# Nanobody edits at the surface of a Sporomusaceae regulator of nucleoside diphosphate kinase

The surface covered by the nanobody combined a hydrophobic patch, formed by strands and a short helix, with several exposed loops. It belonged to the regulator of nucleoside diphosphate kinase from Sporomusaceae, and the sequence used may represent one domain of that protein. All structures were computed, and every effect came from comparing modelled complexes rather than from measurement.

Target: MRKITMKGLIRVSKTIFITSSDKEKLLKMIGLEKEFHVGDKDYLQNLGRELEQAVVVQPEEIPGDVITMRSQAVLQDLDNDEQMTWTLVYPAEADLAENKISVLAPVGTAMLGYRVGDVVNWEIPSGLIRLQVKEILFQPEASGNFEL

Starting nanobody: EVQLVESGGGLVQPGGSLRLSCAASGRTFRDYAMAWFRQAPGQEREFVAGIDYDGDGTLYADSVRGRFTNSRDNSKNTLYLQMNSLRAEDTAVYYCAAITILLVGNMREAEAFQYWGQGTLVTVSS

Modelled complex:
């Protein structure tokens, strides 16, 4: 009997604009995450491939409509019109009570590098989830916050 | 929107065993990763065990590895914690926690979970 596994956090690959520092941190963390977590991590492998092909830029060169590390964005579930406001963070900073989503969570791997208007589709055991980026409320690079 | 109810706590002697249950309702259980945390008086919540949505993968705190077994039955919407070889330091309120697989992050951190039960007390008296 074939076990039904969750293969299908399926999404279309994207072009990521990123600083060299964030790229290096994320690739390292993806490697560690796979060693200490169980289950199917295809979405992490996909993020790793996207990071390898990312456009590495200075913080000032990142387009203002792109979700970056520590950006705060509003997403909308296109099936029920529910909106969520999330801040994309590194794993150690995740806190769902404060709406801080790990970049290594499935939705987080999709959010990084997405632009306003982009839609992510996720296939989960109960069905298809479609989330659209509605608005970026805060992007560190656009505010001049490049540190540290 | 997801409701979690723990049961099975009680008083037990050192070396004894207990089995905790966590019944889930309100949403499709199979879309959730689950964890057990515990909190002793005056302490922060501490990770005990985690399990992926389908039961194939499990994580354990070092302090319970080899003594506790985390499992789930998706047909009954129930998470289980089998606790063997109990020690006085296992005394705590045990909490069930859930997170949609879309948002799952570091399951060792309490901040990674959306939904929590009210807890069940386990007392291991020496």
């Amino acid at each position: 009997m074939r076990k039904i596994t969750m293969k299908g956090l399926i999404r279309v690959s994207k072009t990521i604009f990123i600083t060299s520092s964030d790229k290096e941190k994320l690739l390292k963390m993806i490697g560690l995450e796979k060693e200490f977590h169980v289950g199917d991590k295809d979405y992490l492998q996909n993020l790793g491939r996207e990071l390898e092909q990312a456009v590495v830029v200075q913080p000032e060169e990142i387009p203002g409509d792109v979700i970056t590390m520590r950006s705060q964005a509003v997403l909308q579930d296109l099936d029920n019109d529910e909106q969520m406001t999330w801040t994309l963070v590194y794993p150690a900073e995740a806190d769902l009570a404060e709406n801080k989503i790990s970049v290594l969570a499935p939705v987080g791997t999709a959010m990084l590098g997405y632009r306003v208007g982009d839609v992510v589709n996720w296939e989960i055991p109960s069905g298809l989830i479609r989330l659209q980026v509605k608005e970026i409320l805060f992007q560190p690079e656009a505010s001049g916050n490049f540190e540290l | 929107e997801v409701q979690l109810v723990e049961s099975g706590g009680g008083l037990v002697q050192p070396g004894g065993s207990l089995r905790l249950s966590c019944a889930a309702s309100g949403r499709t259980f199979r879309d959730y990763a689950m964890a057990w945390f515990r909190q002793a008086p005056g302490q922060e919540r501490e990770f005990v065990a985690g399990i992926d949505y389908d039961g194939d993968g499990t994580l354990y705190a070092d302090s319970v590895r080899g003594r506790f077994t985390n499992s789930r039955d998706n047909s009954k919407n129930t998470l289980y914690l089998q606790m063997n070889s109990l020690r006085a330091e296992d005394t705590a309120v045990y909490y069930c926690a859930a997170i949609t697989i879309l948002l799952v992050g570091n399951m060792r951190e309490a901040e990674a979970f959306q939904y929590w039960g009210q807890g069940t007390l386990v007392t291991v008296s020496s």

Residues were numbered sequentially along each chain, without an antibody numbering scheme, and every edit refers to the binder. Initially, binder Leu102 and Leu103 in CDR3 lay on the hydrophobic patch, CDR1 met target Pro125 and Ser126, and CDR2 reached target Met6, Val38 and Pro125. Each mutant was made from, and compared with, the best design so far.

## I101F

I101F left predicted binding about the same and was not kept. In CDR3, the phenylalanine preserved the isoleucine's packing on target Ile124 and Pro125 but not on Met6. The site appeared to tolerate either hydrophobic shape.

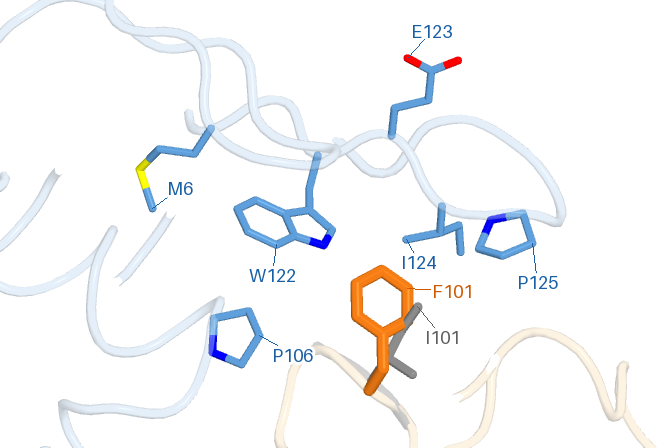
I101F beside target Met6, Ile124 and Pro125, with the old side chain gray, the new one orange and target residues blue. Each close-up shows one of several predicted models, with close polar atoms joined by dashes; only those that persist from model to model count as bonds in the text.

## D56F/L102W/V104Y

D56F/L102W/V104Y was predicted to bind worse. Binder position 56 had no steady contact before or after, and Trp102 reproduced the leucine's contacts. Binder Tyr104 exchanged target Pro106 for His37 and Val38, while binder Leu103 lost target Val107. The added bulk may have shifted CDR3, although no single edit could be blamed.

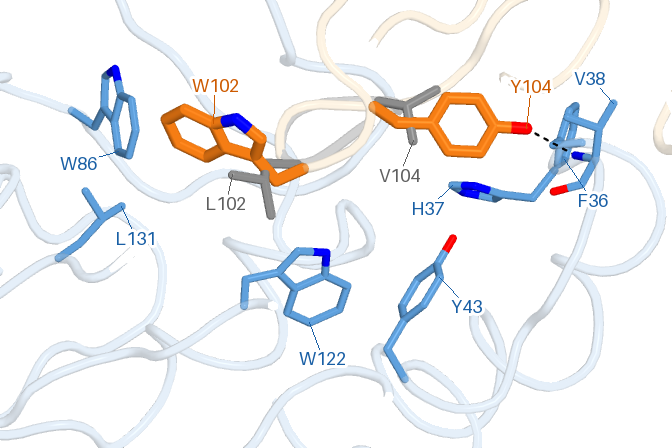
L102W and V104Y with target His37, Val38, Trp86 and Trp122.

## D31E

D31E was computed to be unfavorable. In CDR1, Asp31 had packed on target Ser126 and hydrogen-bonded to both its side chain and backbone; glutamate kept only the side-chain bond. Binder Thr28, Arg30 and Ile101 also lost packing on that loop, suggesting that the extra methylene held it too far away.

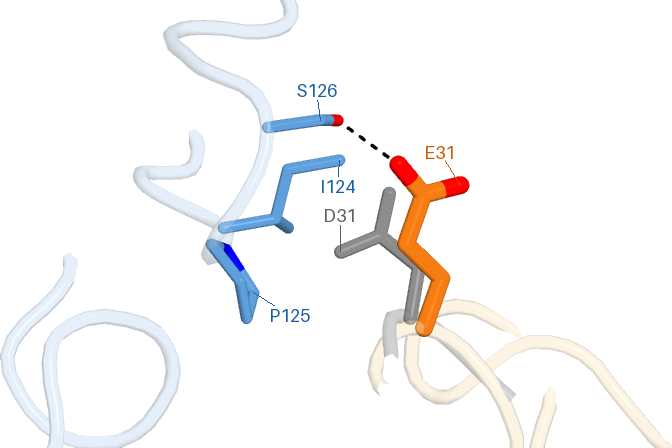
D31E with target Ile124, Pro125 and Ser126.

## I99Y/I101G/L102V

I99Y/I101G/L102V brought a large predicted loss, and the mutant could not be placed reliably. Binder Ile99 had rested on target Leu96, while binder Ile101 and Leu102 had covered the patch around target Ile124. Shrinking the latter pair plausibly removed essential hydrophobic contact, though the tyrosine may also have contributed.

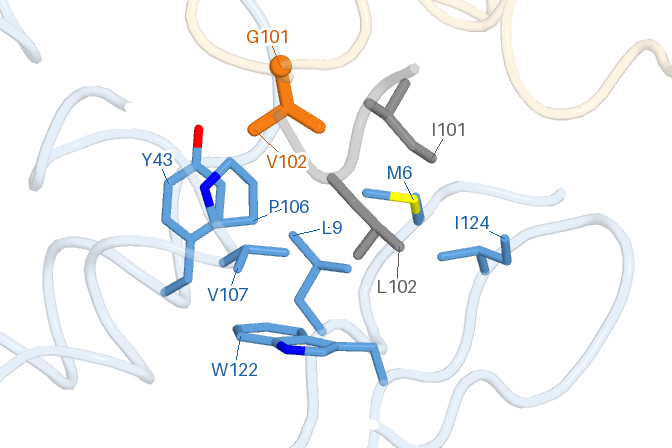
I101G and L102V laid onto the earlier pose, near target Val107, Trp122 and Ile124.

## F113Y

F113Y was predicted to stabilize the complex and was carried forward. Either ring at this CDR3 position only grazed target Leu96, so direct contacts did not explain the gain. Elsewhere, binder Leu59 gained target Phe36 and binder Leu103 gained target Leu96, while binder Thr28 and Val104 lost packing.

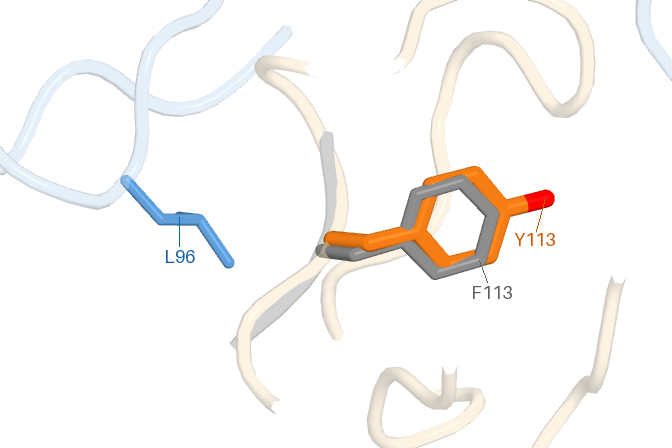
F113Y beside target Leu96.

## D56Y

D56Y was predicted to destabilize the complex. In the best design so far, CDR2 Asp56 formed a salt bridge with target Lys3, whereas tyrosine merely brushed target Arg2. The bridge from binder Asp52 to target Lys41 also disappeared. An acid probably suited this basic stretch better than a neutral ring.

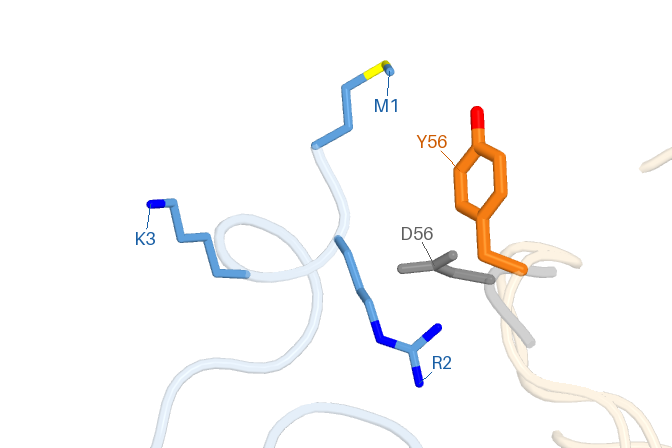
D56Y with target Met1, Arg2 and Lys3.

## Y53R/E111L/A112S

Y53R/E111L/A112S was computed to be strongly unfavorable and yielded no dependable pose. Binder Tyr53 had packed on target Pro125 and hydrogen-bonded to the backbone from Ile4 to Met6. Binder Glu111 and Ala112 had lain by target Asp95 and Leu96. Placing arginine near the target's basic N-terminus may have been costly, but that edit was not isolated.

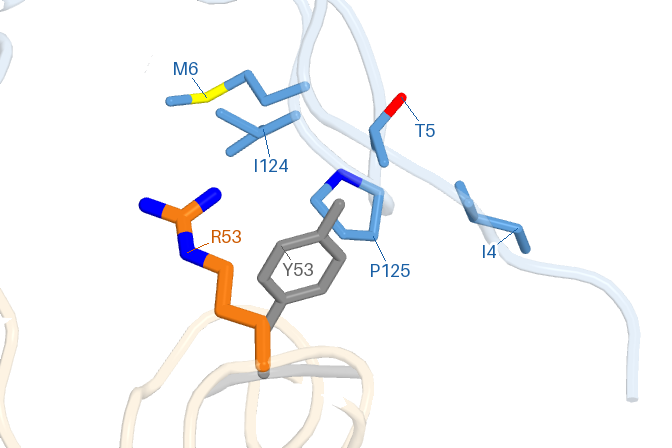
Y53R laid onto the earlier pose, near target Ile4, Thr5, Met6 and Pro125.

## D54L/L59H/V104Y

D54L/L59H/V104Y was predicted to bind far worse. In CDR2, Leu54 found no steady partner, and His59 gave up the leucine's packing on target Phe36. Binder Tyr104 packed on target Pro106, but binder Leu103 lost target Val107 and binder Gly105 lost its hydrogen bond to target His37. Both mutants carrying Tyr104 had thus disturbed Leu103, hinting at crowding.

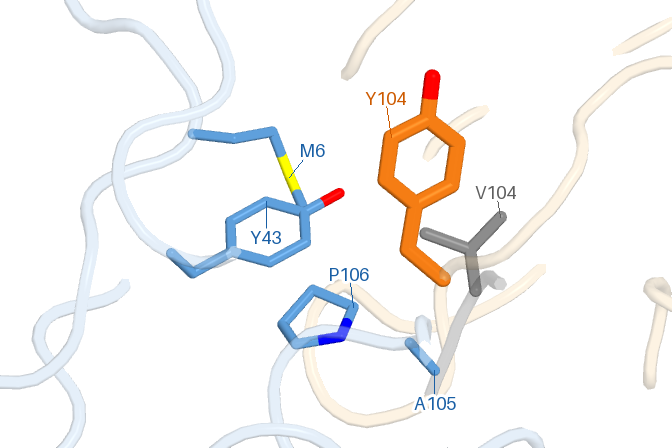
V104Y with target Met6, Tyr43, Ala105 and Pro106.

## T58V/L102Q/N106S

T58V/L102Q/N106S produced a large predicted loss and left the binding pose uncertain. Binder Thr58 had been marginal to the interface, and binder Asn106 had packed on target Phe36. Binder Leu102 had sat among target Val107, Trp122, Ile124 and Ile129, where a polar amide would be poorly accommodated. That mismatch was a likely but unproven cause.

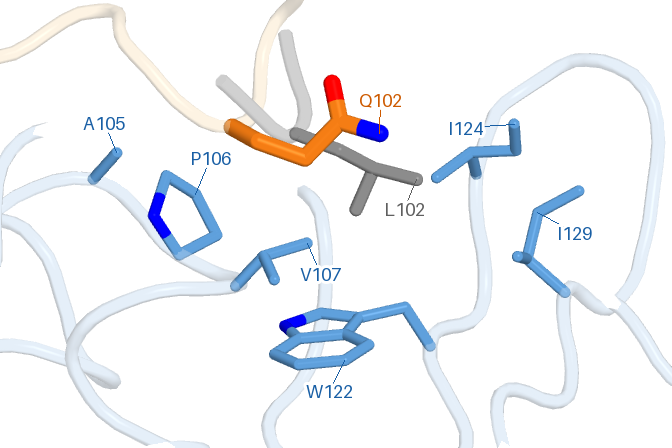
L102Q laid onto the earlier pose, among target Val107, Trp122, Ile124 and Ile129.

## E111K

E111K was computed to be favorable and joined F113Y in the best design so far. In CDR3, Glu111 had placed a negative charge close to target Asp95. Lysine retained the packing on that residue and the backbone hydrogen bond with target Leu96. No salt bridge appeared in this model, so relief of repulsion was the simplest explanation.

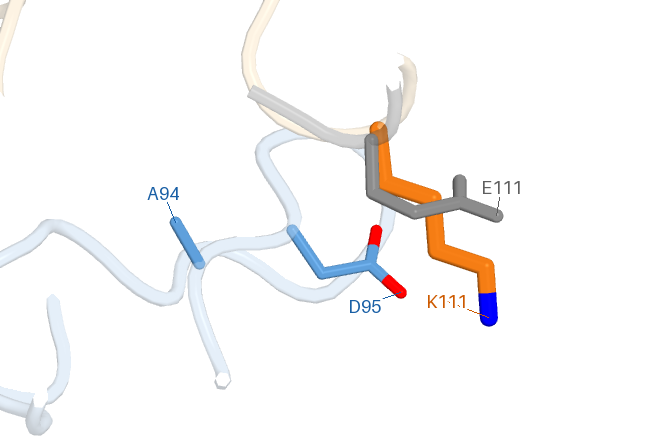
E111K beside target Ala94 and Asp95.

## I101F/E109Y/A112E

I101F/E109Y/A112E gave a predicted gain, and all three edits were kept. Binder Phe101 held target Ile124 while trading Pro125 for Pro106. Binder Tyr109 packed on target Ala94, as the glutamate had, and binder Glu112 now did so too. Binder Lys111 also gained a salt bridge with target Asp95. Since I101F alone had been neutral earlier, the benefit probably involved the other edits.

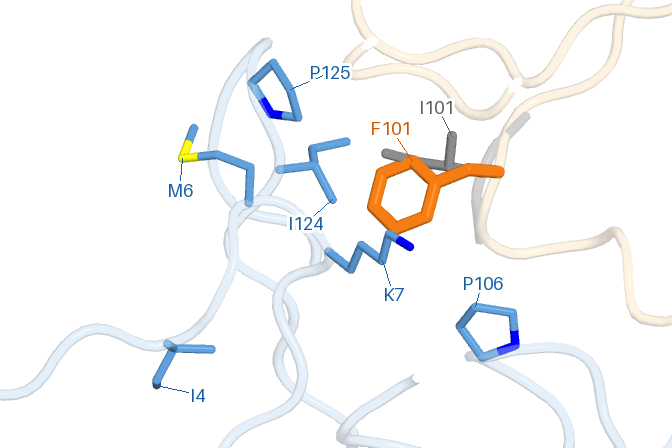
I101F with target Pro106, Ile124 and Pro125.

## T100H

T100H made no appreciable difference to predicted binding and was set aside. In CDR3, Thr100 had no steady target contact, and histidine only skimmed target Ile124 and Ile129, apparently too lightly to matter.

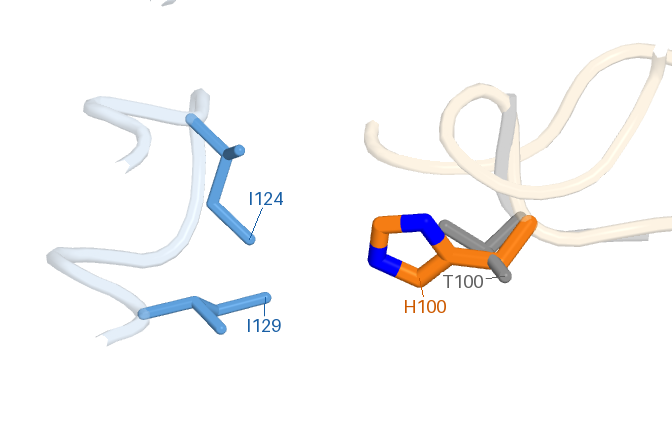
T100H near target Ile124 and Ile129.

## R30S

R30S was computed to be roughly neutral and was not adopted. In CDR1, Arg30 had packed on target Pro125 and hydrogen-bonded to its backbone, whereas serine scarcely reached it. These contacts seemed dispensable, or were offset by new packing of binder Asp52 on target His37.

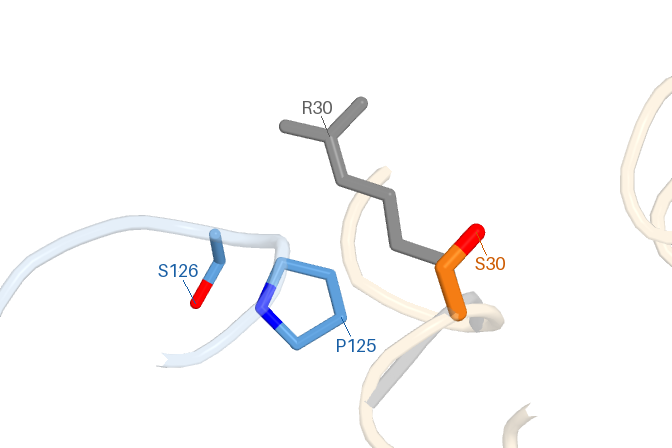
R30S beside target Pro125 and Ser126.

## L59G/M107T/Y109L

L59G/M107T/Y109L was predicted to destabilize the complex severely. Glycine removed the light contact of binder Leu59 along target Lys34 to Val38. Binder Thr107 lacked the methionine's backbone hydrogen bond with target Phe36, and binder Asn106 lost its packing there. Binder Leu109 still met target Ala94, which pointed to the Phe36 loop as the likelier site of damage.

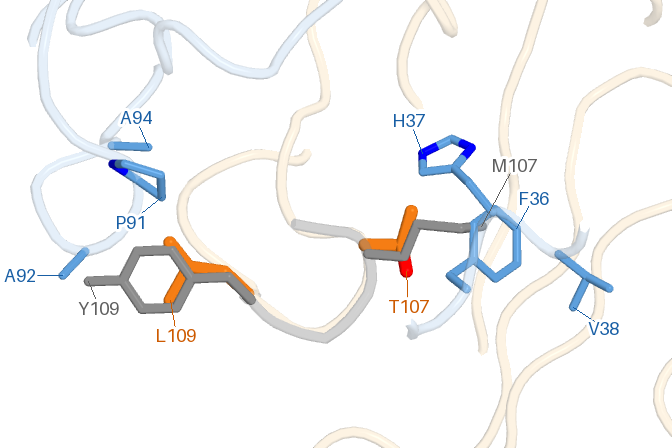
M107T and Y109L with target Phe36, His37, Val38 and Ala94.

## Y53Q/V104F/G105S

Y53Q/V104F/G105S resulted in a predicted loss. Binder Gln53 lost the tyrosine's hold on target Pro125 and the Lys7 backbone, and binder Phe104 made only glancing contacts. Binder Ser105 hydrogen-bonded to target Ser102 and packed on target Leu104 and Ala105, but forfeited the glycine's backbone bond to target His37. The new contacts apparently did not compensate.

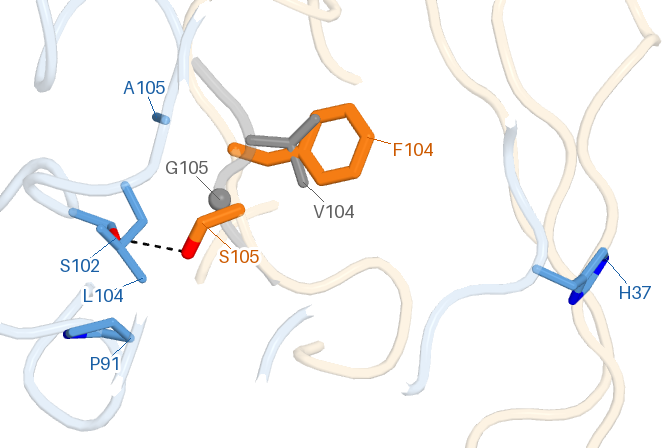
V104F and G105S with target His37, Ser102, Leu104 and Ala105.

## G57D/T100H/V104L

G57D/T100H/V104L was predicted to bind better and was retained. In CDR2, Gly57 had hardly met target Val38, whereas aspartate packed on it and hydrogen-bonded to the backbone of target Gly39. Binder His100 and Leu104 remained peripheral, and the bridge from binder Asp52 to target Lys41 was lost. T100H alone had been neutral, and the contacts made Asp57 the most plausible contributor, although it was never tested alone.

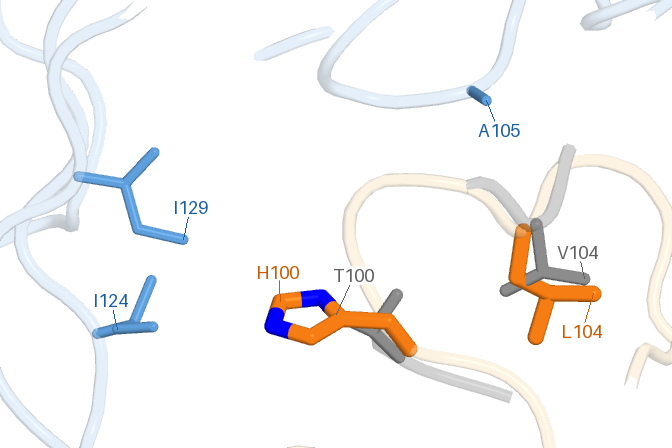
T100H and V104L with target Ala105, Ile124 and Ile129.

## The resulting design

The best design overall carried G57D/T100H/I101F/V104L/E109Y/E111K/A112E/F113Y. It was predicted to bind far better than the starting nanobody, with a confidently modelled interface.

Final nanobody: EVQLVESGGGLVQPGGSLRLSCAASGRTFRDYAMAWFRQAPGQEREFVAGIDYDGDDTLYADSVRGRFTNSRDNSKNTLYLQMNSLRAEDTAVYYCAAIHFLLLGNMRYAKEYQYWGQGTLVTVSS

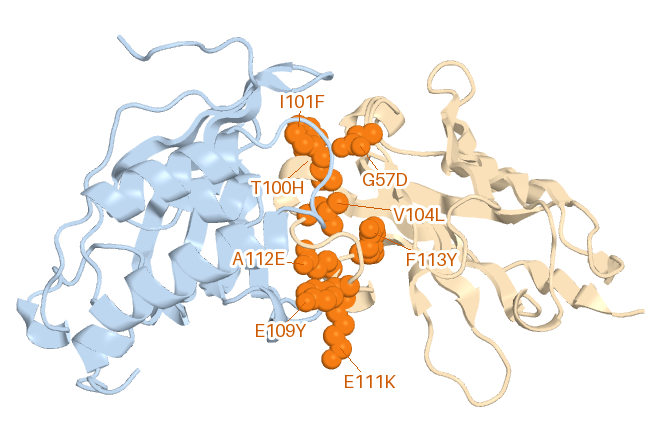
The final complex, with the target pale blue, the binder pale orange and the side chains that differ from the start as orange spheres.

## What the target wanted from a binder

The predictions favored a hydrophobic CDR3 core: isoleucine or phenylalanine at binder position 101, and leucines at 102 and 103, against target Trp86, Val107, Trp122 and Ile124. Around it, they favored short Asp31 at target Ser126, aromatic Tyr53 on target Pro125, and Lys111 opposite target Asp95. Binder Tyr113 was preferred to phenylalanine for reasons that remained unclear.

Along target Phe36 to Gly39, the preferred design used binder Asp57, Leu59 and Asn106, with backbone hydrogen bonds from Gly105 and Met107. Binder positions 30 and 100 tolerated the substitutions tried.

Single edits argued against lengthening binder Asp31, replacing Asp56 with tyrosine, or leaving an acid at 111. Less certainly, because the edits came in groups, the predictions disfavored small or polar residues at binder positions 101 and 102, aromatic residues at 104, and the loss of Tyr53 or Leu59.